The surface this binder covers centres on a target helix lined with leucine, isoleucine and tryptophan side chains, with neighbouring loops, a strand tyrosine and a few charged residues around it. The target is a Schlafen AlbA-2 domain-containing protein from Bacteroidota, and the binder is a 63-residue minibinder with three helices. All structures and binding effects here are computed, and none is measured.

Target sequence: MSESQNIEYKESWHDEYLKWICGFANAQGGCIYIGINDKQQVIGLPDSKRLLEDIPNKIVNYLGIVADVNLLQSKEGKEYIEIVVEPSNMPIAYHGAYHYRSGSTKQELKGVALQQFILKKWDVLGMNY

Starting binder: DREANRQIRQGFRASSKKLSLDDYSQFLDIWFRGVRKKGLRDPRELLALFKKTYRDFTAKLAQ

The two are predicted to dock like this:
């Protein structure tokens, strides 16, 4: 159960998933698979080569981070994409909004919750000064 | 240094109280992106950018 909390399966790519990547980066990291259904069956991607180029560019352009984006194949020859997101040592926003992966959900941090998150991140960064 | 770091922490708290929820998030996004772009690690430089970013951001809100 706890192993799957940092893994998301999506049938196709939507730019909204940048919010999930942001949430993984702010939390404990994780993986998103594109081309896999919620029963964990590889269904394939017709535009995998274009996505392999587009997804890394969007992650850098919108989030300012680098993630590992891999093109993989099932034994049946169906293509899918793996996006591996490492935890960030700095708070990451998507269009000015801070997303945080909490359990199997994603939430936007605002107000006091955002302040507490920022201070916690800053305390880790500042310990070495 | 410890004083600059302490002032940055107080800045996080003070800006949170003075700005709306959305403005606070947007201000922080701008500052953290600036920190990453410039590669700043020195607390005094971080504080200087914080003050400049806050001043510039609040000036735009007044327009």

The first design makes F50L/K51E in binder helix 3, where neither Phe50 nor Lys51 has a lasting contact with the target. The predicted outcome is a gain of affinity, so both edits carry forward. Leu50 and Glu51 also stay off the interface, which leaves the gain unexplained by contacts. An effect on the binder's own packing or charge is possible.

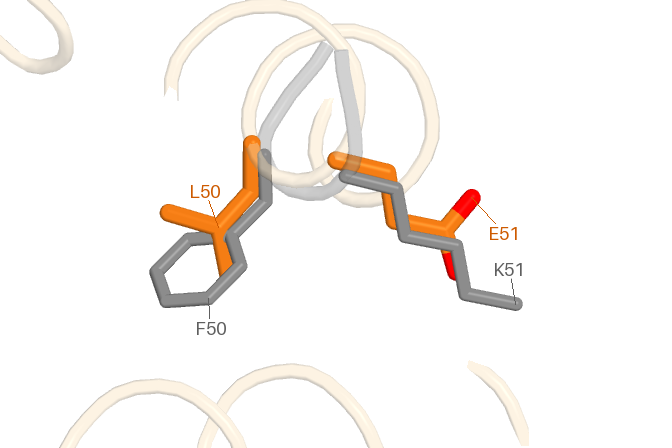
F50L/K51E, with old side chains gray and new ones orange; target residues, blue in these close-ups, are too distant to be drawn here. Each close-up shows one of several predicted models, with close polar atoms joined by dashes; a bond that most other predictions lack is treated as absent in the text.

Next comes F12W/R13K in helix 1. Binder Phe12 rests against target Ile118, Leu119 and Trp122, while Arg13 lies along target Gln115 and Leu119. The bottom line is much poorer predicted binding. The binder cannot be placed reliably, so there are no new contacts to inspect. The larger indole may not fit where the phenyl ring sits, though the lysine could contribute too.

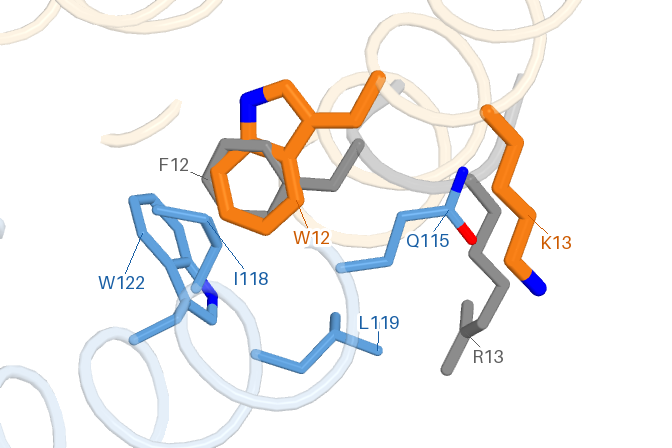
F12W/R13K beside target Gln115, Ile118, Leu119 and Trp122.

S25N changes a small helix 2 residue that sits against target Tyr98. There is reason to expect that this makes binding far weaker. No dependable bound arrangement emerges. Since this is a single edit, the cost belongs to position 25, and my inference is that the space beside the tyrosine suits serine better than a bulkier amide.

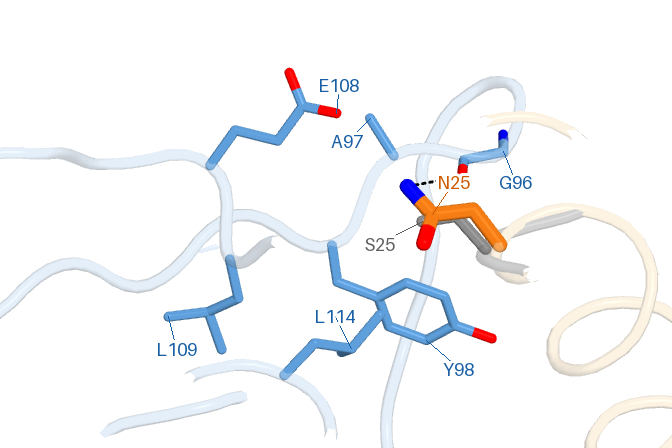
S25N with target Gly96, Tyr98, Leu109 and Leu114.

R9A/F12Q/R36L spans helices 1 and 2. Binder Arg9 forms a salt bridge with target Asp123 and leans on Leu119 and Trp122, next to the patch Phe12 covers. Binder Arg36 touches target Met90 and hydrogen-bonds to the backbone of Leu63 and Pro91. With these edits, the binder is predicted to rank far below the best design so far, and its position on the target is uncertain. Removing a charge pair, an aromatic ring and hydrogen-bond donors together could explain that, but the blame cannot be divided.

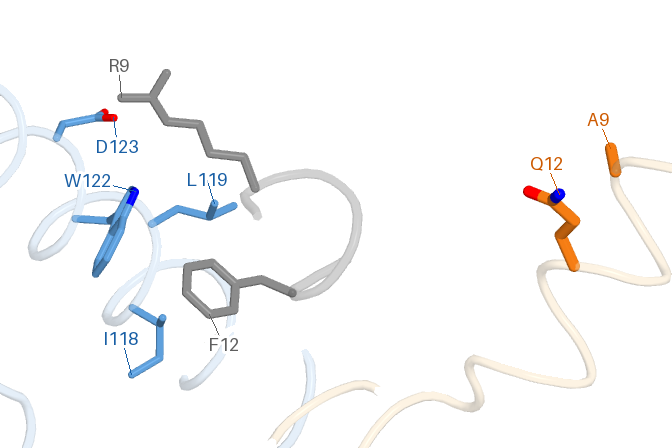
R9A and F12Q, overlaid on the earlier design's pose, with target Ile118, Leu119, Trp122 and Asp123.

F32D replaces the helix 2 ring that contacts target Met90, Pro91 and Ile118. In the model, association with the target seems to deteriorate sharply, and no convincing complex forms. A likely reason is that aspartate gives up the nonpolar packing and brings a charge, costly to strip of water, into a greasy site.

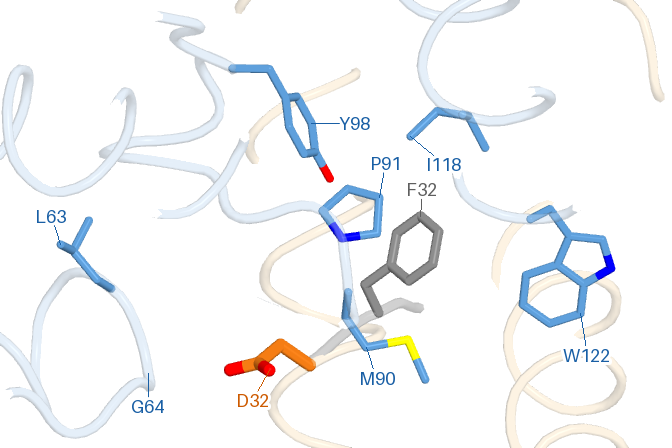
F32D, overlaid on the earlier design's pose, with target Met90, Pro91, Ile118 and Trp122.

D29L/F32N changes the same phenylalanine along with binder Asp29, which lies against target Ala93 and Gly96 and uses its backbone to hydrogen-bond to Tyr98. I'd call this a heavy loser for predicted binding. Again the placement is unreliable. Asparagine is neutral, so the result fits a need for nonpolar bulk at position 32, although Leu29 clouds that reading.

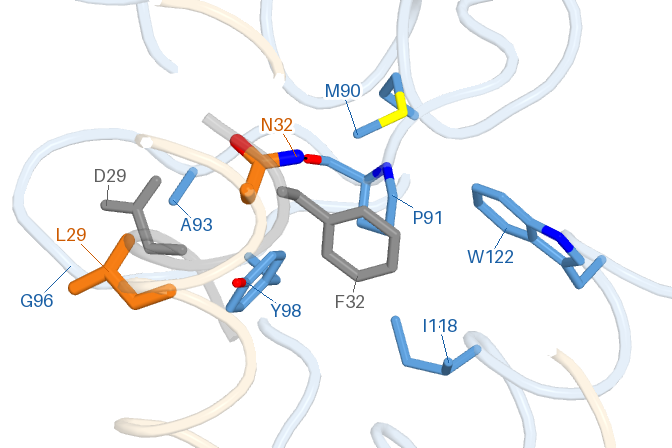
D29L/F32N near target Met90, Pro91, Ala93, Gly96, Tyr98 and Ile118.

R33S shortens a helix 2 arginine that hydrogen-bonds to the backbone of target Tyr62 and Ala93. The predicted outcome is a large loss of affinity. Ser33 makes no persistent contact. Binder Arg13 and Tyr24 also lose touch with target Gln115, as does binder Phe32 with target Met90. Serine is presumably too short to reach the backbone groups that arginine bridges, and losing that anchor may loosen the wider interface.

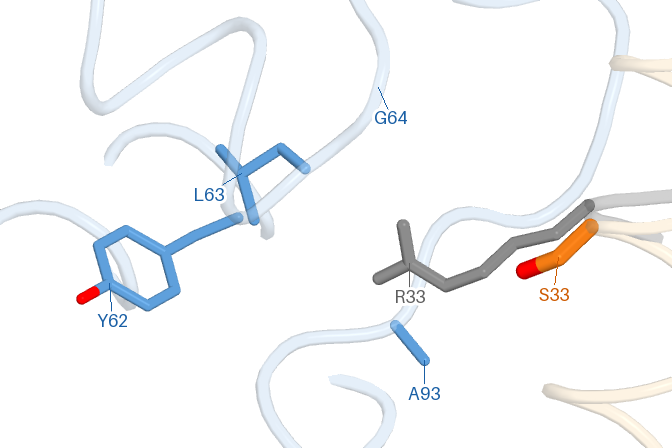
R33S with target Tyr62, Leu63, Gly64 and Ala93.

R9K/W31F/L46K edits one residue in each binder helix. All three touch target Trp122, and Arg9 also contacts target Leu119 and pairs with Asp123. The bottom line is improved predicted binding, and this becomes the best design so far. Lys9 keeps the packing and salt bridge, while Phe31 and Lys46 both still meet Trp122. Binder Phe32 now reaches that tryptophan too, and the backbone of binder Leu28 gains a hydrogen bond to target Tyr98. The new set may fit around the indole more comfortably, but no single edit can take the credit.

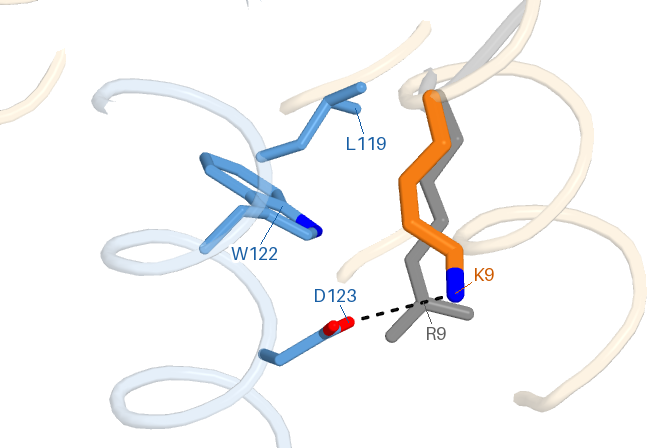
R9K beside target Leu119, Trp122 and Asp123.

N5G removes the helix 1 side chain of Asn5, a residue that hydrogen-bonds to target Trp122. Binding is expected to be weaker. Gly5 only grazes the tryptophan, and binder Phe31 loses its contact with it, although binder Arg36 gains a hydrogen bond to the backbone of target Pro91. The missing bond to Trp122 and glycine's low helix propensity are both plausible causes.

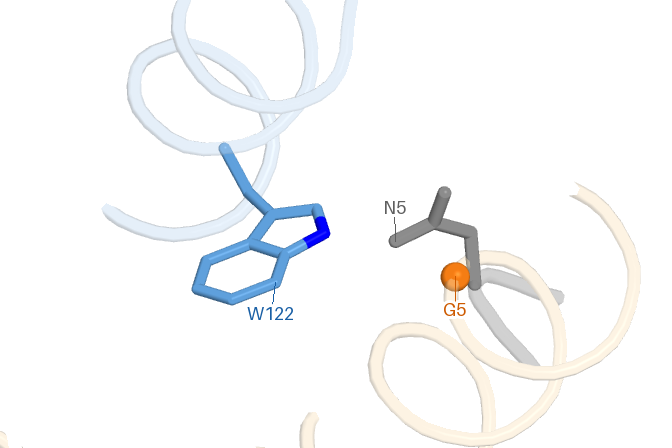
N5G next to target Trp122.

N5Y/L21Y replaces the same asparagine plus Leu21 in helix 2, which only brushes target Lys110 and Gly111. The prediction puts this binder far below the best design so far. Tyr5 lies against target Trp122, Gly126 and Tyr129, with a backbone hydrogen bond to Trp122, and Tyr21 meets target Gly111. However, binder Asp22 loses its salt bridge to target Lys110, and binder Arg13 and Tyr24 come away from target Gln115. One or both rings may shift the binder, buying local contacts at the expense of others.

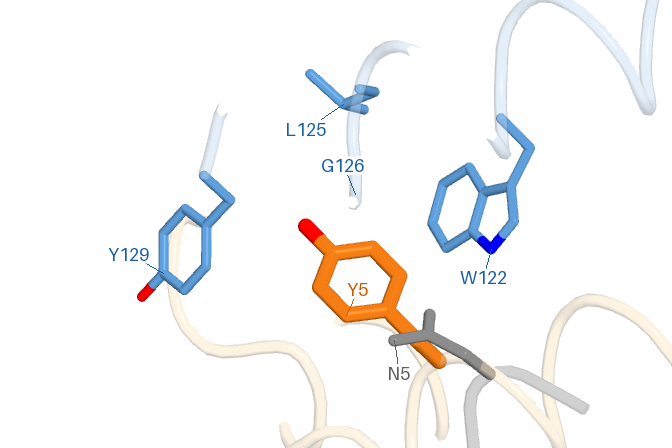
N5Y with target Trp122, Leu125, Gly126 and Tyr129.

K9A/R13K returns to helix 1, where Lys9 contacts target Leu119, Trp122 and Asp123, and Arg13 contacts target Gln115 and Leu119. The modelled association seems to deteriorate severely. Lys13 keeps both partners, but Ala9 has no salt bridge and scarcely reaches Leu119. Binder Asn5 also loses its bond to target Trp122, and binder Ser16 its packing against target Gln115. That pattern makes K9A the likelier cause, though it is not tested alone.

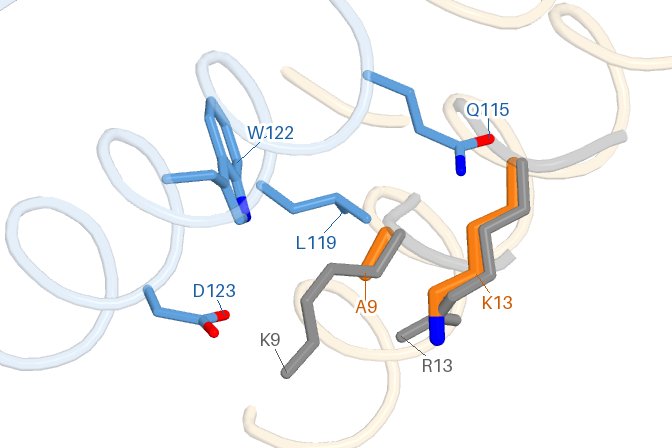
K9A/R13K with target Gln115, Leu119, Trp122 and Asp123.

L21A trims the binder leucine that skims target Lys110 and Gly111. I'd call it a winner for predicted binding, and it carries forward. Ala21 has the same marginal contacts, so these do not explain the gain. Perhaps a small, helix-friendly residue suits this edge of the interface, which would also fit the result for the design containing Tyr21.

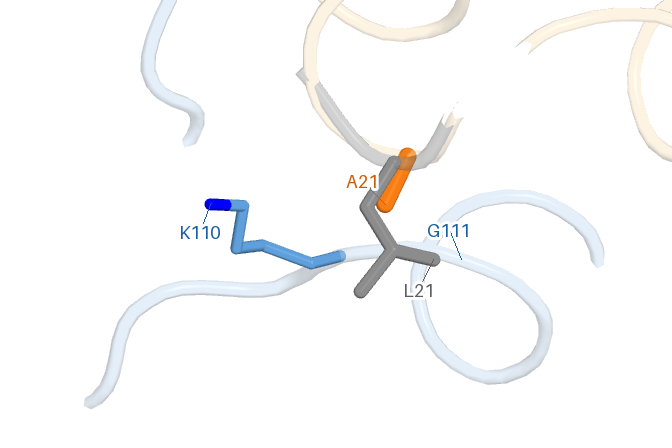
L21A beside target Lys110 and Gly111.

L28I/F32L swaps two nonpolar residues in helix 2. Binder Leu28 nestles against target Tyr98, Leu114 and Ile118 and has a backbone hydrogen bond to Tyr98, while Phe32 touches target Pro91, Ile118 and Trp122. The predicted outcome is a large loss of affinity. Ile28 keeps its packing with Tyr98 and Ile118 but loses Leu114 and the hydrogen bond, and Leu32 reaches only target Met90 and Pro91. Shape apparently matters as well as hydrophobicity: isoleucine branches closer to the backbone, and leucine lacks the ring's reach.

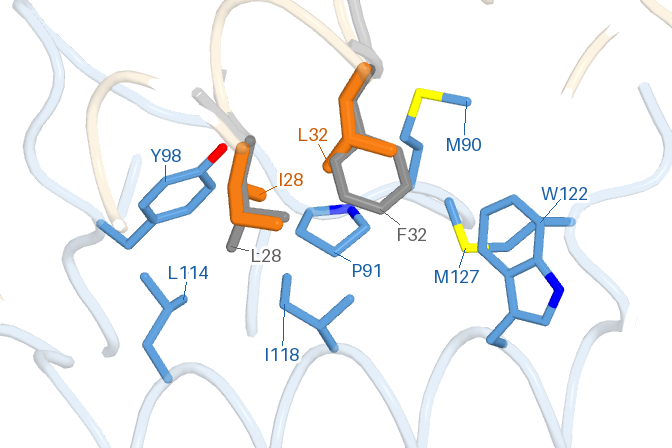
L28I/F32L with target Met90, Pro91, Tyr98, Leu114, Ile118 and Trp122.

K9A/Y24N/R41P alters the lysine paired with target Asp123, the helix 2 tyrosine resting on target Leu114 and Gln115, and a loop arginine in glancing contact with target Tyr129. The bottom line is much poorer computed binding. Ala9 only brushes target Leu119 and Asn128, and neither Asn24 nor Pro41 holds a contact. Binder Asn5 and Ser16 lose their hydrogen bonds as well. Both K9A designs fare badly, but here the lost tyrosine packing or the proline's rigidity could add to the cost.

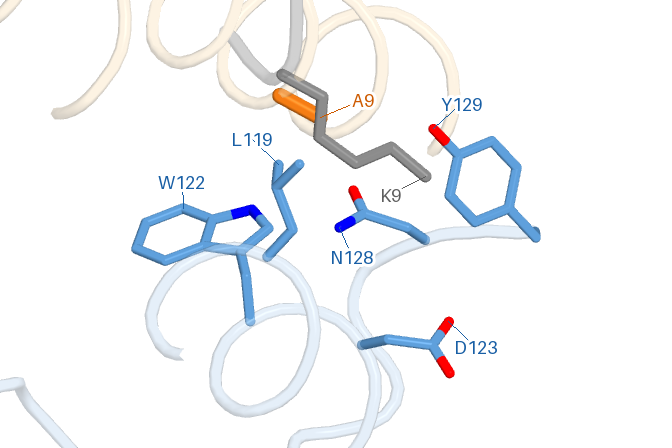
K9A with target Leu119, Trp122, Asp123, Asn128 and Tyr129.

D22Y/D29L/V35I runs along helix 2. Binder Asp22 pairs with target Lys110, Asp29 sits by target Ala93, Gly96 and Tyr98, and Val35 touches target Met90. There is reason to expect far weaker binding. The model finds no trustworthy way to seat this binder. Losing the salt bridge or crowding the target loop with Leu29 could be responsible, although D29L never appears alone.

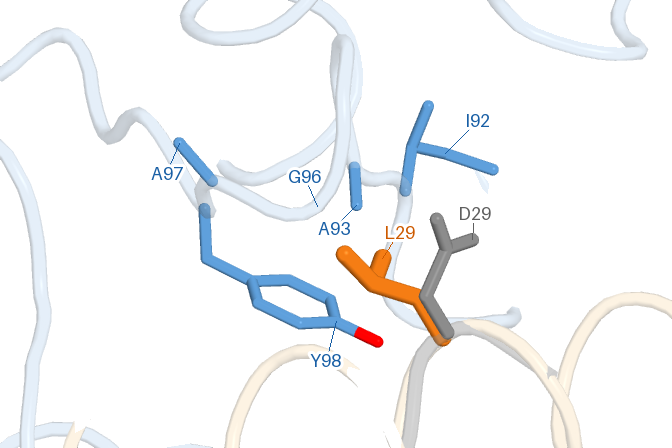
D29L, overlaid on the earlier design's pose, with target Ile92, Ala93, Gly96, Ala97 and Tyr98.

S25R/R41P changes the serine against target Tyr98 and the loop arginine near target Tyr129. With these edits, the binder is predicted to rank far below the best design so far. Arg25 contacts target Tyr98 and Leu114 and hydrogen-bonds to the Gly96 backbone, while Pro41 just skims Tyr129. Target Gln115 gains hydrogen bonds with binder Phe12 and Tyr24 but loses its contacts with Ser16, and binder Asp22 loses its salt bridge. Taken with S25N, this suggests that extra bulk at position 25 disturbs the fit, though the proline may share the blame.

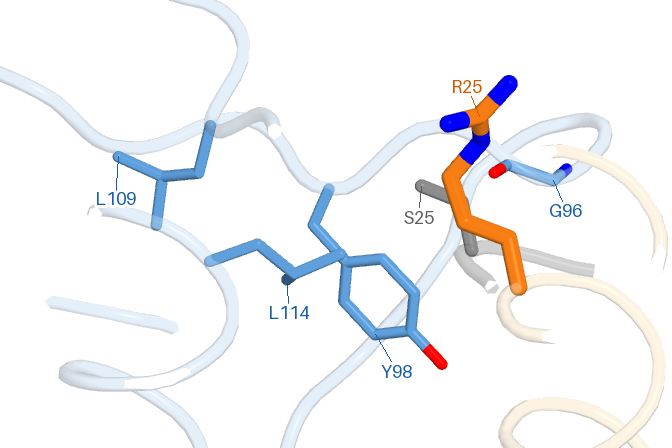
S25R with target Gly96, Tyr98, Leu109 and Leu114.

The best design overall is the one produced by L21A. It carries R9K/L21A/W31F/L46K/F50L/K51E, has a confidently modelled interface, and is predicted to bind far better than the start.

Final binder: DREANRQIKQGFRASSKKLSADDYSQFLDIFFRGVRKKGLRDPREKLALLEKTYRDFTAKLAQ

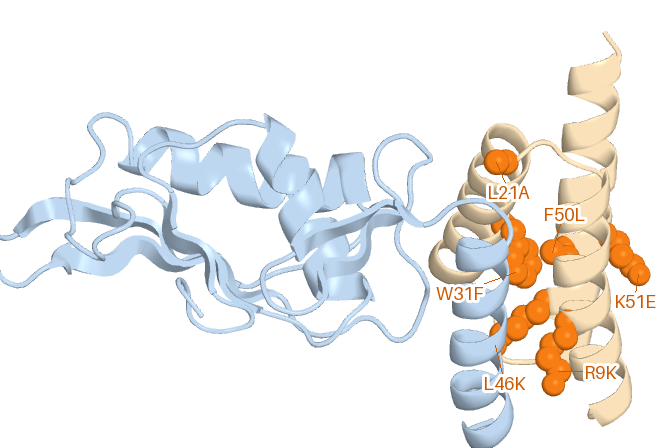
The whole final complex, with the target pale blue, the binder pale orange and side chains that differ from the start as orange spheres.

For this target, the predictions favor a closely fitted nonpolar centre. Binder Phe12 and Phe32 cover target Ile118 and Trp122, Leu28 fits against target Tyr98, Leu114 and Ile118, and Tyr24 covers target Leu114 and Gln115. Binder Ile8, Phe31 and Lys46 complete the packing around the tryptophan.

Around that centre, they favor polar residues with the reach to meet their partners: lysine or arginine at binder position 9 for target Asp123, Arg33 for the backbone of target Tyr62 and Ala93, and Asn5 for target Trp122. Binder Asp22 and Asp29 look worth keeping, on evidence from combined edits only. Small side chains do best at binder positions 21 and 25.

The predictions argue against putting a polar residue at position 32, enlarging Ser25, or cutting back positions 5, 9 and 33. Even conservative swaps at positions 12, 28 and 32 call for caution, since every design containing one is predicted to bind much more weakly.